# Fitting a nanobody to a cyclic nucleotide-binding protein

Let's begin with an aspartate. It sits on a strand of our target, a cyclic nucleotide-binding domain-containing protein from Nocardioides, and the starting nanobody meets it with both opposite and like charges. Nothing here is measured experimentally: structures and binding effects alike are computational predictions.

Here is the target: MAADPEIVEALGRTDLFSGLGRKHLTAIASQARLVHHAEGKDITEQGGGAAGFHLIKEGNASVHVNGQDRPGLGPGDYFGEISMIDGQPRSATVHAETEMTTISIPSWSFHPILEEEPEVAKVLLKVLCARLRAVESAR

And here is the starting binder: QVQLVESGGGLVQSGDSLRLSCTASGRTIEYYNVGWYRQAPGKRRELVADIKTNGYTKYADSVKGRFTISRDNTKDTVYLQMNSLKPEDTAVYYCNARLPNGLLSYWGKGTQVTVSS

Predicted starting complex, target first:
């Protein structure tokens, strides 16, 4: 299935996927959907819904962890990548501050790529290691 | 904790340039997306410019073409070059560093920029 080139480019601009070549970016992009969110709605992975990744195309969101506000997320920012990878629900609430459009990838559609393409897993491991180092240096 | 120190603010005239610096504690800035925000009296804090860990940048429409954000990970510093300053740019400028997924977020204390006509 052909992937939207705009989605391929948007995914490639993230730190998460920037280490991947076009073959893998295209495979991941082919699993993506454009999803619209009304202003004021929580974009959560709660309940029986699929865990997933969301890259913001249009609009702005806020991230709430333990009731603390943080700088907003806007176009080019993403969330839900851990949930996409491990299939577990996200603990943080992401709230649409405006009407939003996201490029969204469900965990269930992403997992076969991880199982069959070791290069994707290697790139993601390096990103996750960088995250761990950031957490360790903040202590 | 990551500590952020802003510097470079001051009082300047319309049309002048300033360069703001945001320096992080330790060798940590390379792991974070860093944004410059500003808050004028009576207004909400707004994004001015943002730079990602991979170098991708974005700017508020009001500053495009005049401001440039850059990072030097070897100095643990992110810069905001502000050219062609206008009185409307008067605000306290804050640096924010956050993980790419928006978790672990830190704010500096801010630096005042005042642009007189």

Numbering runs sequentially along each chain, not by an antibody scheme, and our aspartate is target D77. Each trial is built on, and compared with, the best design so far, which we call the reference.

## Trial 1: N54->K + K58->R

In CDR2, N54 hydrogen-bonds to the target's R13 backbone and touches its D15. Binder K58 hydrogen-bonds to the target's P75 backbone and forms a salt bridge with D77.

Together, the changes are predicted to strengthen binding, and both enter the reference. K54 lies against target D15 and S18, while R58 keeps the bridge and touches target G74. Binder R98 also gains a bridge to D77. Added positive charge may suit this acidic patch, but we cannot credit either change alone.

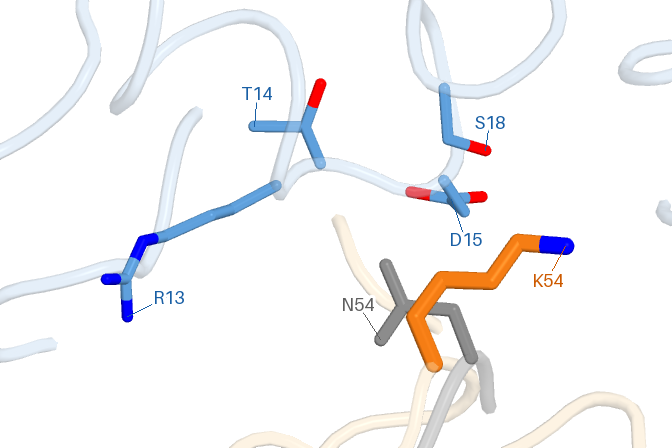
N54->K, with the old side chain gray, the new one orange, and target R13, T14, D15 and S18 blue. Dashes in these pictures mark polar contacts in a single prediction; the text counts only contacts that most of the models share.

## Trial 2: K52->Y

K52, also in CDR2, pairs with target D77. Tyrosine underperforms badly in silico, so lysine stays.

Y52 hydrogen-bonds to the target's P75 backbone and touches its G76, but the salt bridge disappears, as does that of binder R58. A neutral ring probably cannot replace this charge pairing.

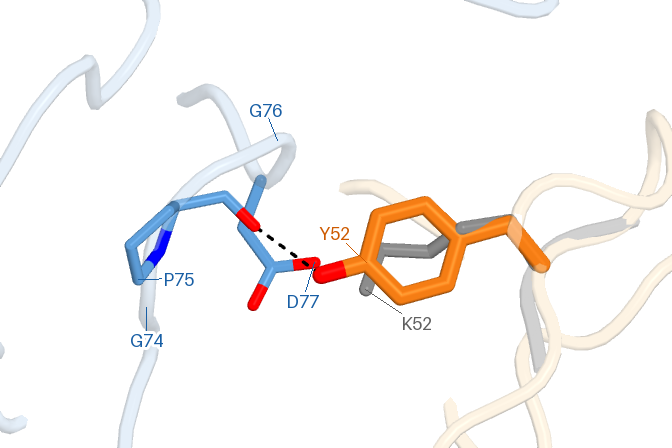
K52->Y beside target G74, P75, G76 and D77.

## Trial 3: T28->I

Over in CDR1, T28 rests on target S137. Predicted binding is essentially unchanged, and we keep threonine. Isoleucine touches the same serine, suggesting that the threonine hydroxyl contributes little.

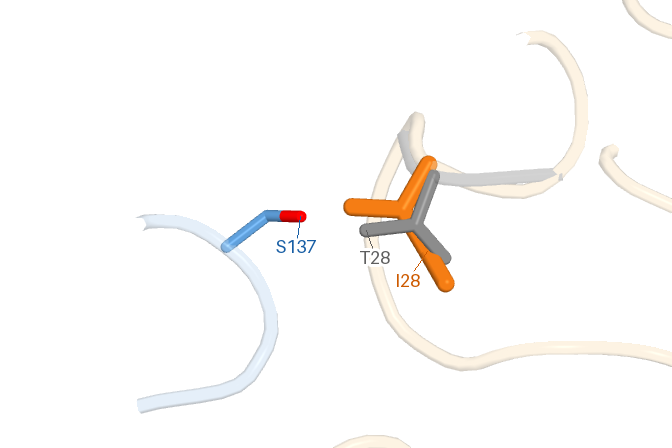
T28->I beside target S137.

## Trial 4: L103->A

In CDR3, L103 hydrogen-bonds through its backbone to target R70. Alanine performs about as well in silico, and the reference stands. A103 only grazes R70, so the leucine apparently adds little here.

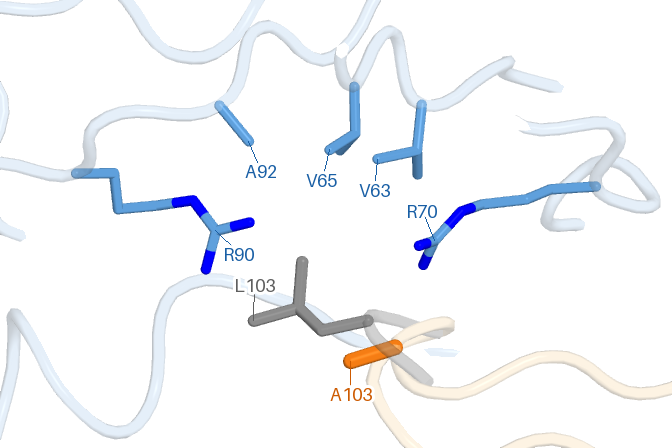
L103->A with target V63, R70, R90 and A92.

## Trial 5: P100->Y

P100, in the same loop, nestles against target D15 and Y78. The variant is a far poorer predicted binder and is dropped.

Y100 meets target R131 instead, while binder Y31 and Y32 lose packing against target R133 and A134, respectively. The larger ring, or the loss of proline's rigidity, may disturb how the binder sits on that helix.

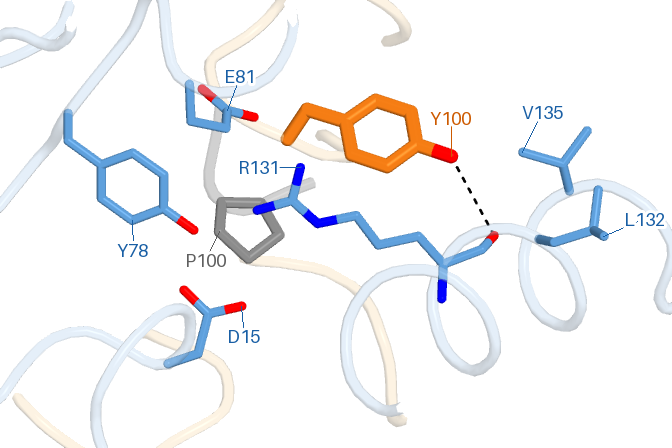
P100->Y among target D15, Y78, E81 and R131.

## Trial 6: T53->I

Back in CDR2, T53 just brushes target D15. Isoleucine outperforms it in silico and joins the reference.

I53 now packs against D15, although binder P100 loses that contact, and binder S105 reaches target P71. Even a charged residue offers carbon atoms to pack against, and the larger side chain plausibly fills a gap.

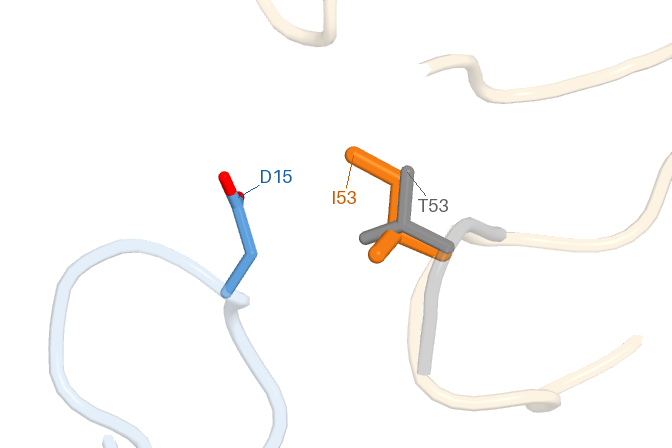
T53->I next to target D15.

## Trial 7: Y56->M

Y56, further along CDR2, leans on target R13. Methionine makes little difference to predicted binding and is not kept. It touches target G76 instead, perhaps trading one modest contact for another.

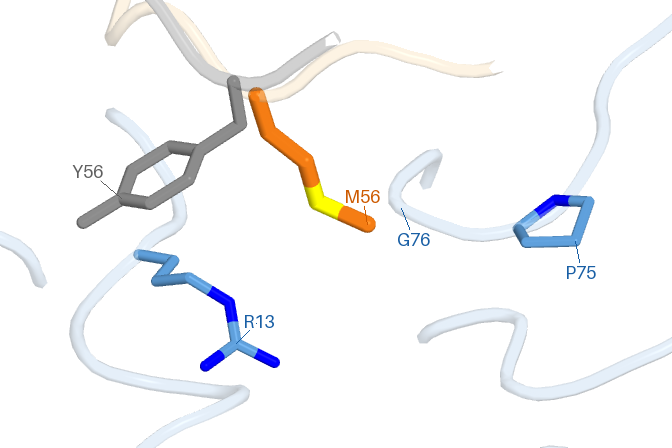
Y56->M with target R13, P75 and G76.

## Trial 8: R58->S + N101->H

Binder R58 lies along target G74 and P75 and bridges to D77. In CDR3, N101 touches and hydrogen-bonds to target E81.

This pair is predicted to weaken binding, so neither goes forward. S58 has no lasting contact, and H101 only skims target E81 and its surroundings. Losing the salt bridge, the hydrogen bond or both could be responsible.

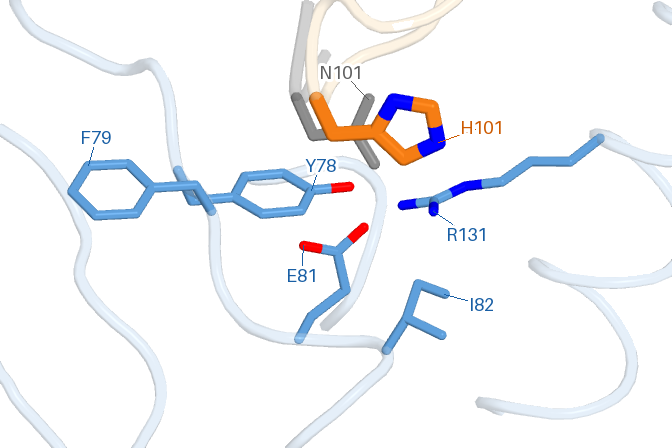
N101->H among target Y78, F79, E81 and R131.

## Trial 9: Y106->M

At the end of CDR3, Y106 touches target A138. The variant roughly ties in silico, leaving the reference in place. Methionine scarcely reaches A138, which suggests that this contact is dispensable.

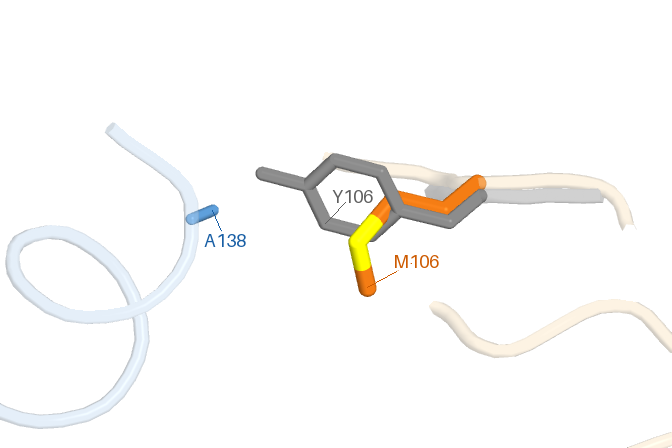
Y106->M beside target A138.

## Trial 10: L103->E

We return to binder L103 and its backbone hydrogen bond to target R70. Glutamate gives a better predicted binder, which becomes the reference.

E103 keeps that bond, forms a salt bridge with target R90 and touches target A92. Elsewhere, binder R45 pairs with target D69. Since alanine and leucine perform alike here, the gain probably comes from the negative charge.

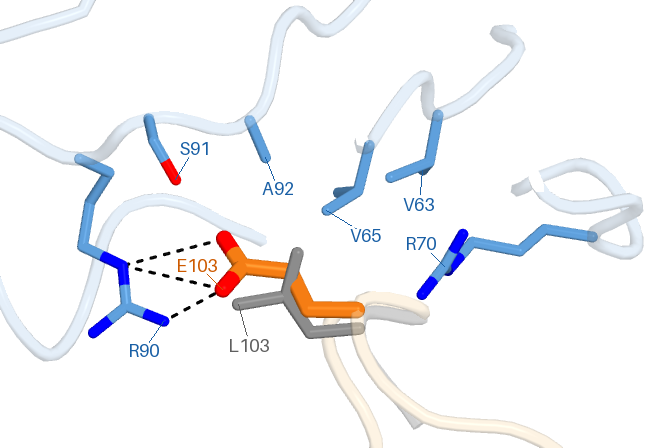
L103->E with target V63, R70, R90 and A92.

## Trial 11: Y31->H

Y31 of CDR1 spans A130, R133 and A134 on the target helix. With histidine, predicted binding holds about level, and we retain tyrosine. The smaller ring keeps only A134, so broad coverage seems unnecessary.

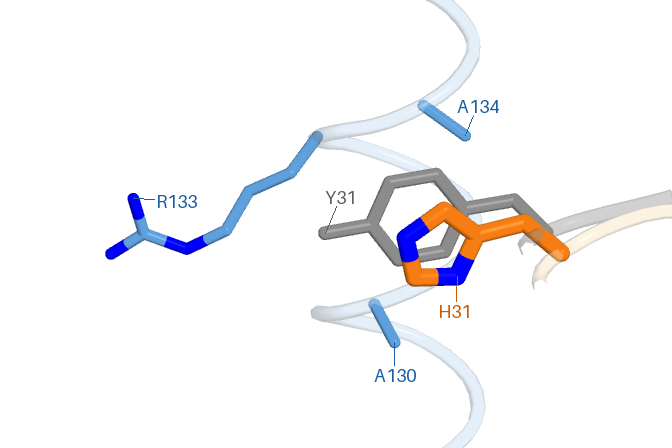
Y31->H facing target A130, R133 and A134.

## Trial 12: N96->L + P100->F

Both changes fall in CDR3, where N96 touches target P71 and P100 touches target Y78. The combination underperforms by a wide margin in silico and is discarded.

L96 still meets P71, but F100 shifts to target R131, and binder Y32 loses its hydrogen bond and packing with target A134. The resemblance to trial 5 points toward position 100, although N96->L is never tested alone.

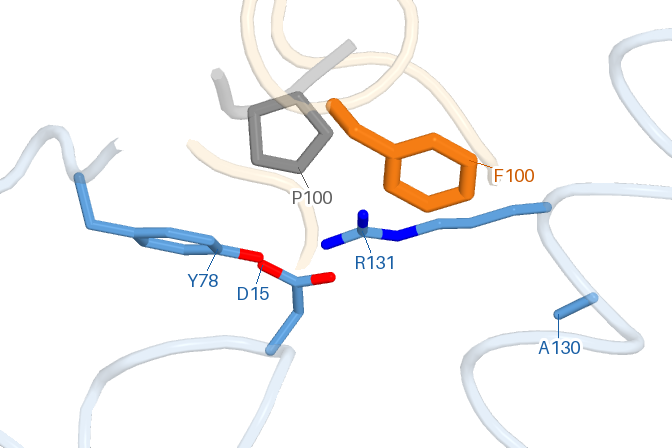
P100->F among target D15, Y78, A130 and R131.

## Trial 13: Y31->F

Now binder Y31, lying across target A130, R133 and A134, loses just its hydroxyl. The result is a comparable predicted binder, and the reference stays. F31 keeps A130 and A134. As with histidine, giving up R133 appears to cost little.

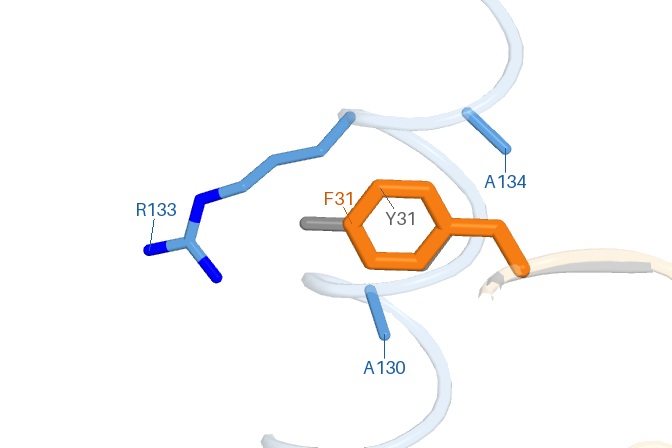
Y31->F facing target A130, R133 and A134.

## Trial 14: P100->Y

This change recurs on a reference that now carries I53 and E103, with P100 resting on target Y78. It is again predicted to weaken binding sharply, and proline remains.

Y100 contacts target R131 and V135, while neighbouring binder N101 loses its hold on target E81. The side effects vary, but every aromatic replacement leaves Y78, suggesting that compact, rigid proline seats this loop.

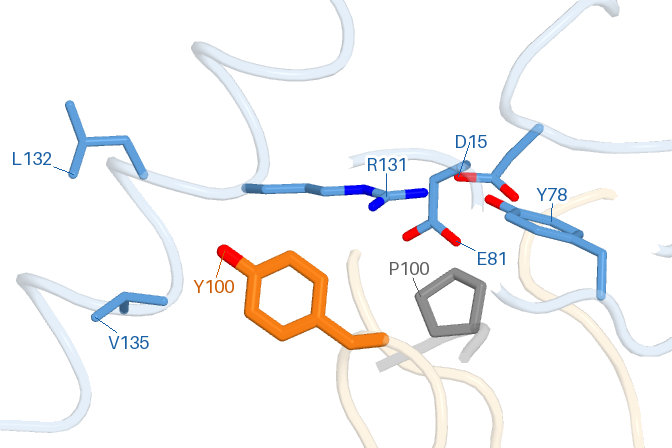
P100->Y with target Y78, E81, R131 and V135.

## Trial 15: G102->K

G102 in CDR3 makes a backbone hydrogen bond to target R70. Lysine yields a poorer predicted binder and is set aside.

K102 finds no stable partner, and binder N101 again parts from target E81. Glycine may allow a backbone shape that lysine resists, and the target's nearby arginines may disfavor another positive charge.

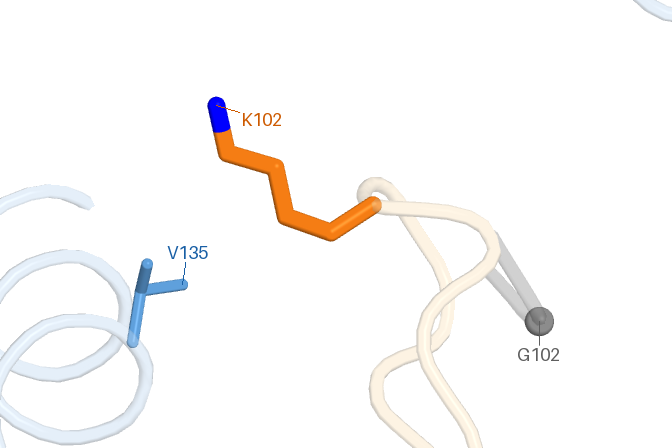
G102->K with target V135, the old binder superimposed on the new pose.

## The resulting design

The best design is the one from trial 10, carrying T53->I + N54->K + K58->R + L103->E. It far outperforms the start in silico, and its interface is predicted with confidence.

Here is its sequence: QVQLVESGGGLVQSGDSLRLSCTASGRTIEYYNVGWYRQAPGKRRELVADIKIKGYTRYADSVKGRFTISRDNTKDTVYLQMNSLKPEDTAVYYCNARLPNGELSYWGKGTQVTVSS

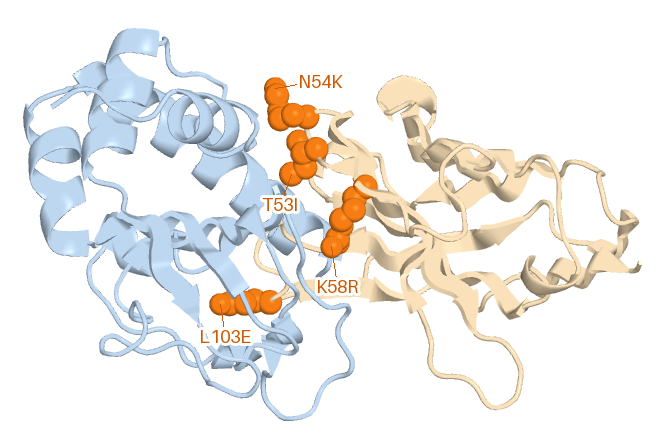
The whole final complex, with the target pale blue, the binder pale orange, and side chains that differ from the start as orange spheres.

## What this target wants from a binder

So we come back to target D77. The predictions favor positive side chains around it, supplied by binder K52, R58 and R98. Beside target D15, they favor isoleucine at binder position 53, plus lysine at 54, whose benefit is seen only together with R58.

In CDR3, they favor proline at 100 against target Y78, glycine at 102 against target R70, and an acid at 103 facing target R90. Binder N101's hydrogen bond to target E81 also looks worth preserving. Framework Y37 and W107 cover target P71, though no trial tests them.

Binder positions 28, 31, 56 and 106 tolerate the changes tried, without predicted gain. What the predictions discourage is an aromatic ring at 100, lysine at 102, and giving up charge pairing with the aspartate where we began.